The target was the ribonuclease VapC from Microbacteriaceae.

Target sequence: MIVLDASVMIAVLDSADAHSGAARELLRSHAADRLVAHRINVAEVLVQPVRAQRAAQASATLAHLGIEYDDEPDHPLVLAELRANTGLPMPDCCVLHLAIRERAAIASFDERLVRAARGLGLQIAGN

Starting binder sequence: SMENLSPEEAKKAAKVADKIVAEMKKARKEYEEKLAELEEEGEDAEEAIEELNEDAGESRARARKRLGLIVLGPEMMKEIGDEEIYEEVKELLQ

A model of the two together, with the target as the first chain:
């Protein structure tokens, strides 16, 4: 199982993104793995498509790439501890929370998130 | 490169992608049910669980390669190097 953050999903959706090629390579090299995203990170990804009146298309693309949305509720204390200890934004703490709960690797192009994840003993996909 | 799809071709591609995603969801449910049964058997089921996990991974990889070609186009195929999956997707979209 690999947890995707917003940066990876944005790079998949936008061929002009600097990480587009790396994101597609990551999907290809991990085709046998479950790809899961936290629903808050999916919401972040869909904000610009909503503004552009393309939300249905972007949402369909994520689903058609076989990205699953996490259905489990977050534990408020775990999120609070992650934020207090890492200093990361709450959406990044949701990525960490999900990966810890599932014992999953993380895929991200955000160096701060990657560094925090490694400090917690989590594996990073594609690095 | 990505070609311009007619409205009919785009609708067909979306239907094929929806079907593949539905098949993946069904396969995940079946996997979870089988895994739960095997976990009840304990140590005697370790080899069966390993085989179940390998089979699930292979099935997922095949489904996702088909989806990648449908959604992301031929650049995905160049890196996969799987001509059989490429021909399968071409046939599905006809």
């Amino acid at each position: 199982m690999i947890v995707l953050d917003a940066s990876v999903m944005i790079a998949v959706l936008d061929s002009a993104d600097a990480h587009s090629g790396a994101a597609r390579e990551l999907l290809r090299s991990h085709a046998a793995d479950r790809l899961v995203a936290h629903r808050i990170n999916v919401a972040e990804v869909l904000v610009q498509p909503v503004r552009a009146q393309r939300a249905a298309q972007a949402s369909a693309t994520l689903a058609h790439l076989g990205i699953e949305y996490d259905d489990e509720p977050d534990h408020p204390l775990v999120l609070a501890e992650l934020r207090a200890n890492t200093g990361l934004p709450m959406p990044d703490c949701c990525v960490l929370h999900l990966a810890i709960r599932e014992r999953a690797a993380i895929a991200s192009f955000d160096e701060r998130l990657v560094r925090a994840a490694r400090g917690l003993g989590l594996q990073i996909a594609g690095n | 490169s990505m070609e311009n799809l007619s409205p009919e071709e785009a609708k067909k591609a979306a239907k094929v992608a929806d079907k593949i995603v539905a098949e993946m969801k069904k396969a995940r449910k079946e996997y979870e049910e089988k895994l739960a049964e095997l976990e009840e058997e304990g140590e005697d089921a370790e080899e069966a669980i390993e085989e179940l996990n390998e089979d699930a991974g292979e099935s997922r990889a095949r489904a996702r390669k088909r989806l990648g070609l449908i959604v992301l186009g031929p650049e995905m195929m160049k890196e996969i190097g799987d001509e059989e999956i490429y021909e399968e997707v071409k046939e599905l979209l006809q």

All structures and effects on binding were computed rather than measured.

The interaction between the target and the R64L/E79D/I80W variant was predicted to suffer greatly, and no reliable pose emerged. Binder R64, in helix 2, had donated hydrogen bonds to the backbone of target A31, D33, L65 and G66, which a leucine side chain cannot do. In helix 3, E79 and I80 had both contacted target R28, the former through a salt bridge. Losing the arginine was a plausible cause, but the mutations could not be separated.

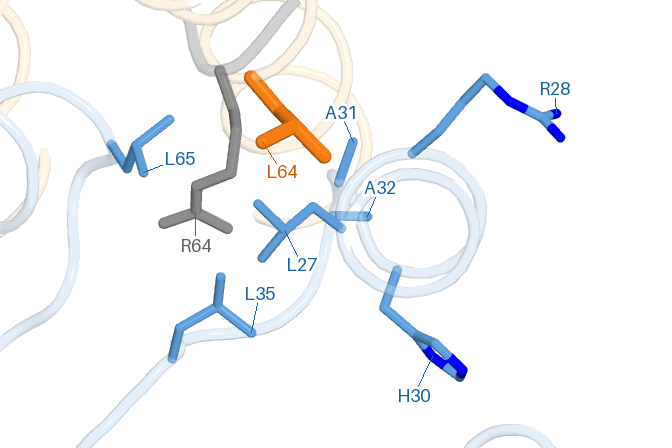
R64L, overlaid on the earlier pose near target A31, L35 and L65, with the old side chain in gray, the new one in orange and target residues in blue. Throughout, dashed lines are the polar contacts of just the one model drawn; the text counts only contacts that most of the models share.

Bearing R64I/E79D, the binder was predicted to bind far less strongly, again without a dependable pose. Binder I80 was intact this time, so the tryptophan was not needed for such a loss. Isoleucine, like leucine, offered nothing to the target's backbone carbonyls.

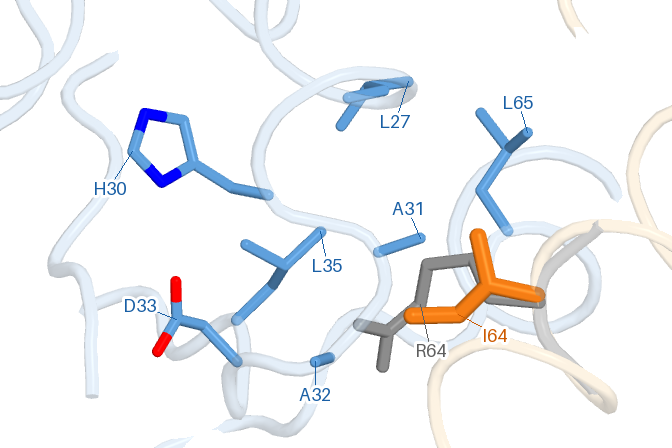
R64I, overlaid on the earlier pose near target A31, D33 and L65.

R64Q/L67M/I80V sent predicted binding sharply down, leaving the placement uncertain. Binder L67 had rested against target H64, and I80 against target R28. Glutamine can donate hydrogen bonds, but it is shorter than arginine and uncharged. These designs all pointed to a need for binder R64, although none changed it alone.

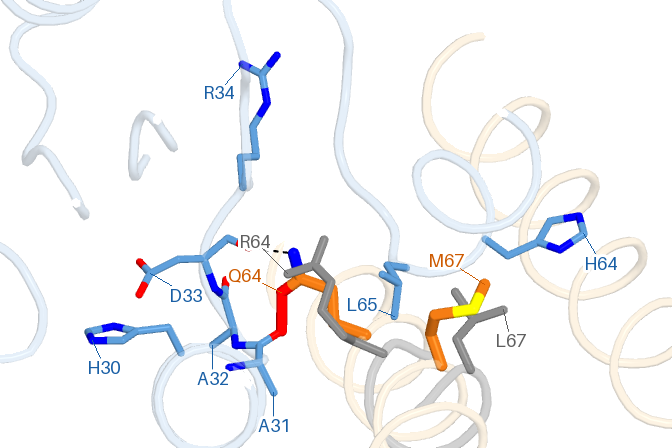
R64Q and L67M with target A31, D33, H64 and L65.

The modelled interaction benefited greatly from L67N. Leucine at this helix 2 position had only leaned on target H64, whereas asparagine kept that contact and added a hydrogen bond to the H64 backbone. The small amide probably suited the exposed main chain at the end of the target helix. Elsewhere, binder K65 reached target A31, while binder R28 and R60 lost some packing against the target's A32–R34 loop. This became the best design so far.

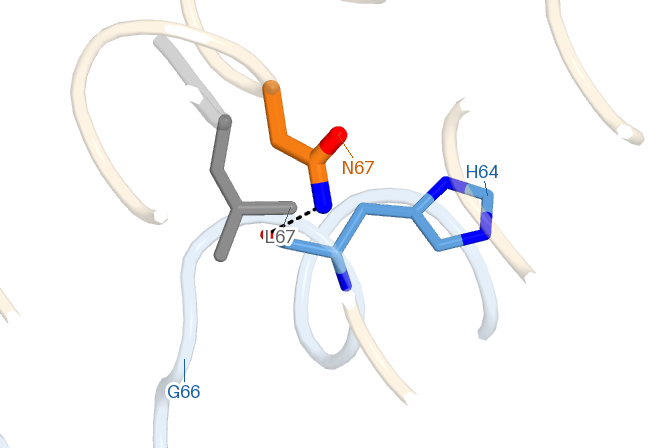
L67N with target H64 and G66.

With D18S/R28V/A61V, the binder was expected to hold the target much less strongly and had no trustworthy pose. In helix 1, binder D18 had hydrogen-bonded to target H64, and binder R28 had paired with target E68. Binder A61, in helix 2, had sat close enough to target A31 for their backbones to hydrogen-bond. A branched valine may have crowded that approach, though the lost polar contacts could also have been responsible.

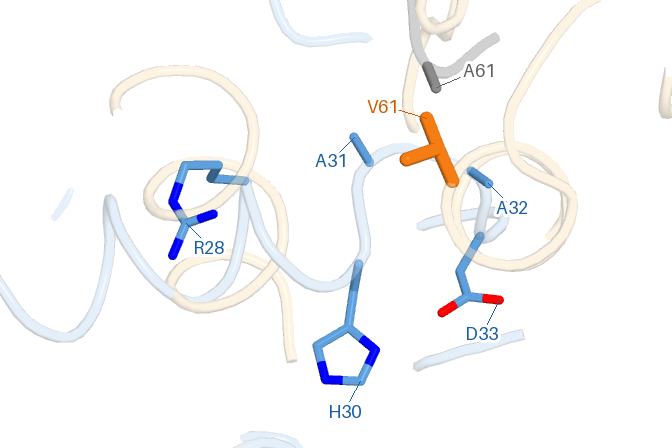
A61V, overlaid on the earlier pose near target H30, A31 and A32.

V21I/N67D left computed binding far below the best design so far, with no credible pose. Isoleucine added bulk where binder V21 met target H64. Aspartate kept the shape of binder N67 but lacked its donor group, and would be expected to repel a backbone carbonyl. Either mutation could have contributed.

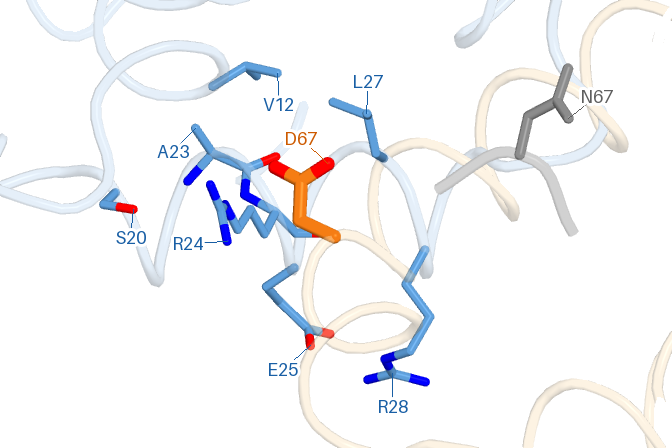
N67D, overlaid on the earlier pose with target V12, R24, L27 and R28.

The predicted interaction with the G57L/N67L variant suffered. Binder L57, in helix 2, pressed against target A32, which glycine had only grazed, and binder R28 and R60 regained their loop contacts. However, L67 could not hydrogen-bond to target H64, and the backbone bond between binder A61 and target A31 also disappeared. The extra packing apparently did not make up for these losses.

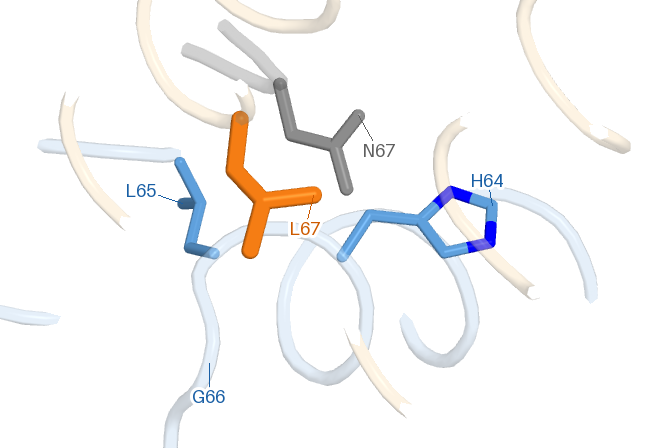
N67L with target H64, L65 and G66.

Carrying A17V/M24Y/L72V, the binder was predicted to bind much more weakly and could not be placed reliably. In helix 1, both mutations added bulk: binder A17 had lain against target H64, and M24 had skirted target G66. In helix 2, valine shortened binder L72, which had covered target R24 and L65. Crowding and lost hydrophobic contact were both possible explanations.

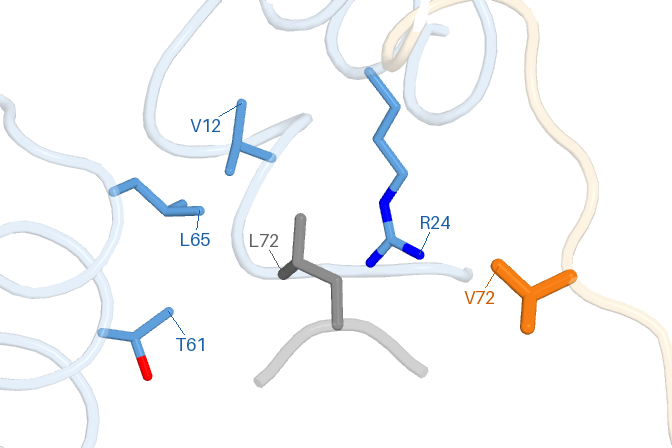
L72V, overlaid on the earlier pose near target V12, R24, T61 and L65.

R28Q/G57A raised predicted binding. Binder R28 had formed a salt bridge with target E68 but had also sat near the positive target R34. Glutamine gave up the bridge and removed the like-charge pairing, only brushing R34. Binder A57 made as little contact with target A32 as glycine had, though alanine generally stabilizes a helix. A salt bridge also appeared between binder E75 and target R24. Neither mutation could be credited alone, and both were carried forward with N67.

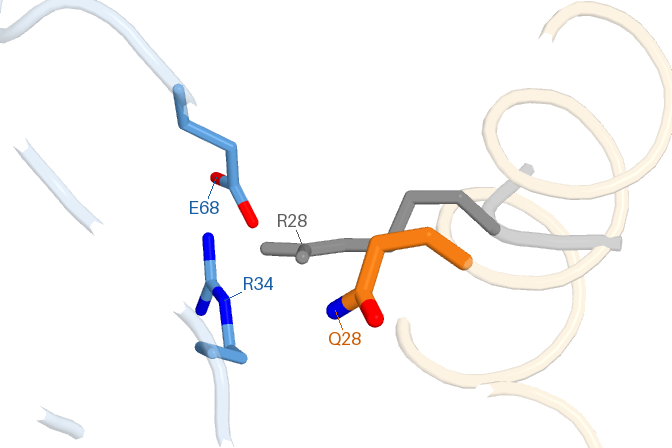
R28Q with target R34 and E68.

The modelled interaction suffered severely from N67L alone, and no dependable pose remained. This reversion isolated the binder's asparagine and supported the inference that its hydrogen bond to the target H64 backbone mattered more than hydrophobic contact there.

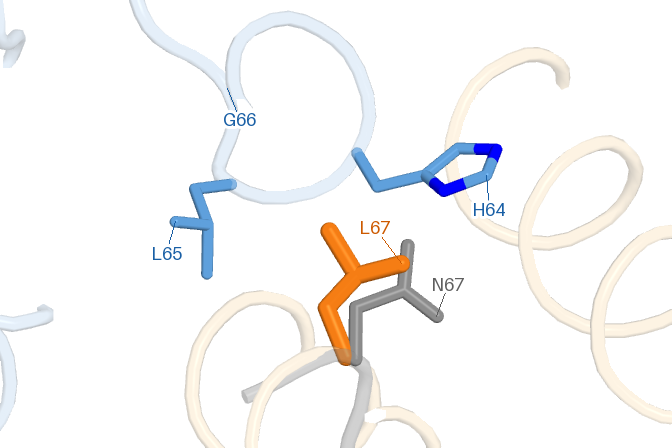
N67L, overlaid on the earlier pose near target H64, L65 and G66.

Bearing R60I, the binder was predicted to bind far less strongly, with an uncertain pose. Binder R60, in helix 2, had hydrogen-bonded to the backbone of target A32 and lain along D33 and R34. Its reach and donor groups seemed to outweigh any repulsion from target R34, so removing a like charge was no general remedy.

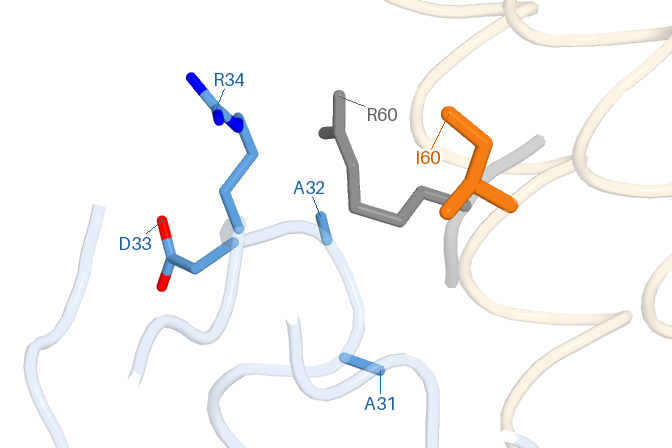
R60I with target A31, A32, D33 and R34.

A61S left computed binding essentially flat. The binder's serine kept the backbone hydrogen bond to target A31 and the close fit against A31 and A32, suggesting that another small residue could serve but that a hydroxyl added little. Alanine was retained.

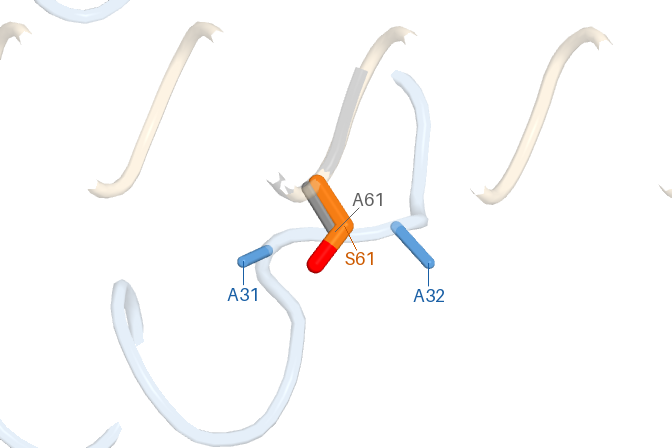
A61S with target A31 and A32.

The predicted interaction was likewise about unchanged by E79D, which was not kept. The binder's shorter aspartate lost the salt bridge to target R28 and scarcely reached that residue. The bridge thus appeared dispensable, which cast further suspicion on the loss of binder R64 in the earlier designs containing E79D.

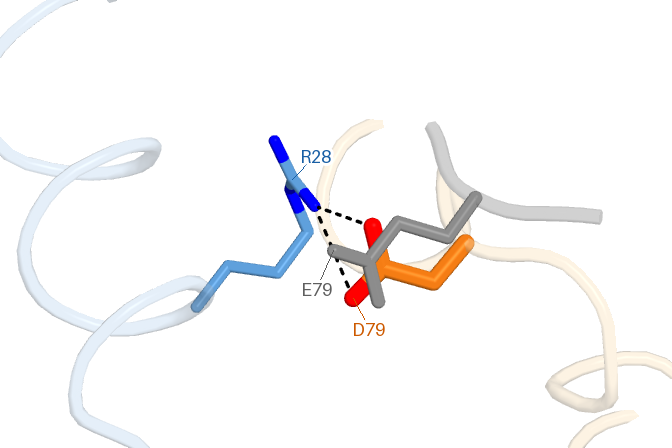
E79D with target R28.

With D18T/L72A/K78R, the binder was expected to bind much less strongly, and no convincing pose was found. Threonine replaced binder D18, a hydrogen-bond partner of target H64, while arginine kept the charge of binder K78 beside target R28. Alanine removed most of the side chain that had covered target V12, R24 and L65. Exposing that patch was a likely cost, but was not tested separately.

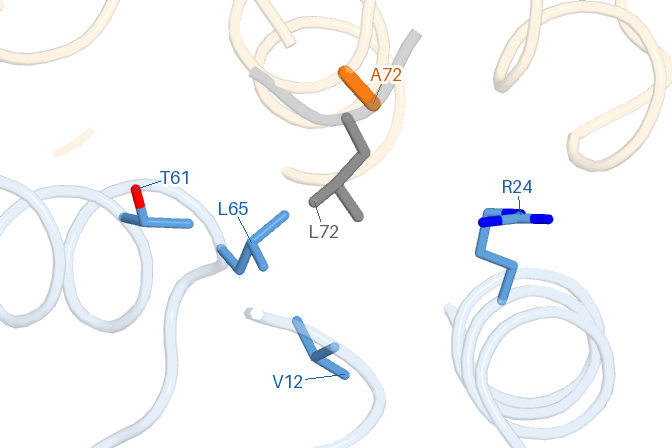
L72A with target V12, R24, T61 and L65.

E50R/G68L/L72F moved predicted binding up. All three lay in binder helix 2, where position 50 had no lasting target contact before or after. Binder G68 had hardly reached target L65, whereas leucine extended to target L27 and R28. F72 covered target V12, R24 and L65 as leucine had, though without the backbone hydrogen bond to R24. Binder V71 lost contact with target H64, and binder M76 and E79 lost their packing and salt bridge, respectively, with target R28. Fuller hydrophobic coverage probably outweighed these losses, although individual contributions were unresolved. All three mutations were kept.

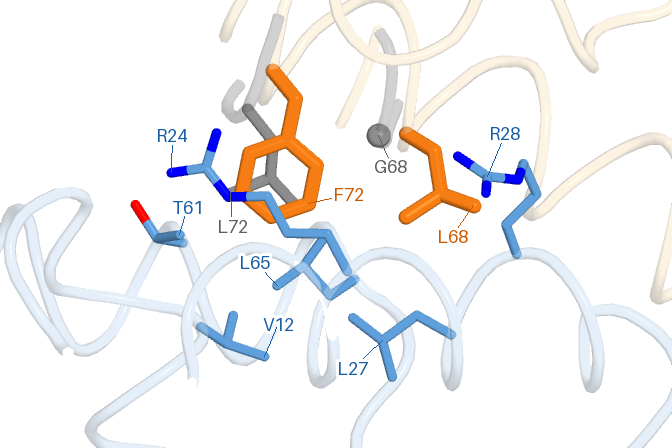
L72F and G68L with target V12, R24, L27, R28 and L65.

The modelled interaction suffered with F72I. The binder's isoleucine still touched target R24 but no longer reached V12 or L65, and new contacts of binder V21 with target A63 and binder V71 with target H64 did not compensate. A shorter, β-branched side chain seemed unable to span the patch as leucine and phenylalanine had.

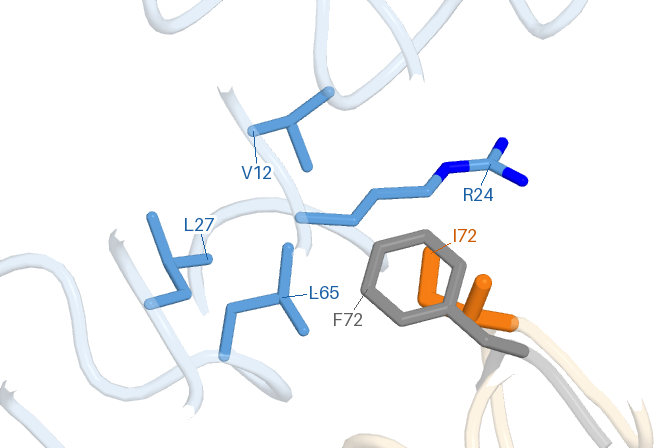
F72I with target V12, R24, L27 and L65.

The best design overall therefore carried R28Q/E50R/G57A/N67/G68L/L72F, with N67 coming from L67N, and was predicted to bind far more strongly than the start, with a confidently modelled interface.

Final binder sequence: SMENLSPEEAKKAAKVADKIVAEMKKAQKEYEEKLAELEEEGEDAEEAIRELNEDAAESRARARKRNLLIVFGPEMMKEIGDEEIYEEVKELLQ

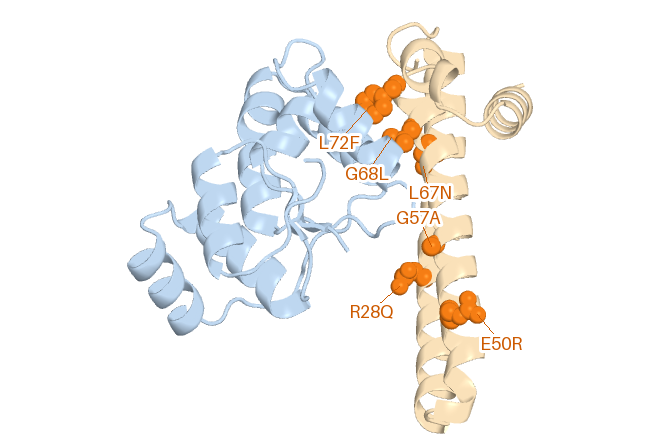
The final complex, with the target in pale blue, the binder in pale orange and side chains that differ from the start as orange spheres.

The predictions favored a binder whose helix 2 offered hydrogen-bond donors to the target's backbone: R60 to target A32, R64 to target A31, D33, L65 and G66, and N67 to target H64. Single mutations supported R60 and N67, while the evidence for R64 came from combinations. The same helix was best equipped with a small residue at 61, leucine at 68 against target L27 and R28, and a large hydrophobic residue at 72 spanning target V12, R24 and L65. In helix 1, the favored design kept A17, D18 and V21 around target H64, and met target R34 with neutral Q28 and a salt bridge from E32. The salt bridge from binder position 79 appeared optional. The predictions argued against hydrophobic replacements for the helix 2 donors, against short or β-branched residues at 72 and, less certainly, against aspartate at 67 or extra bulk at 17, 21 and 61.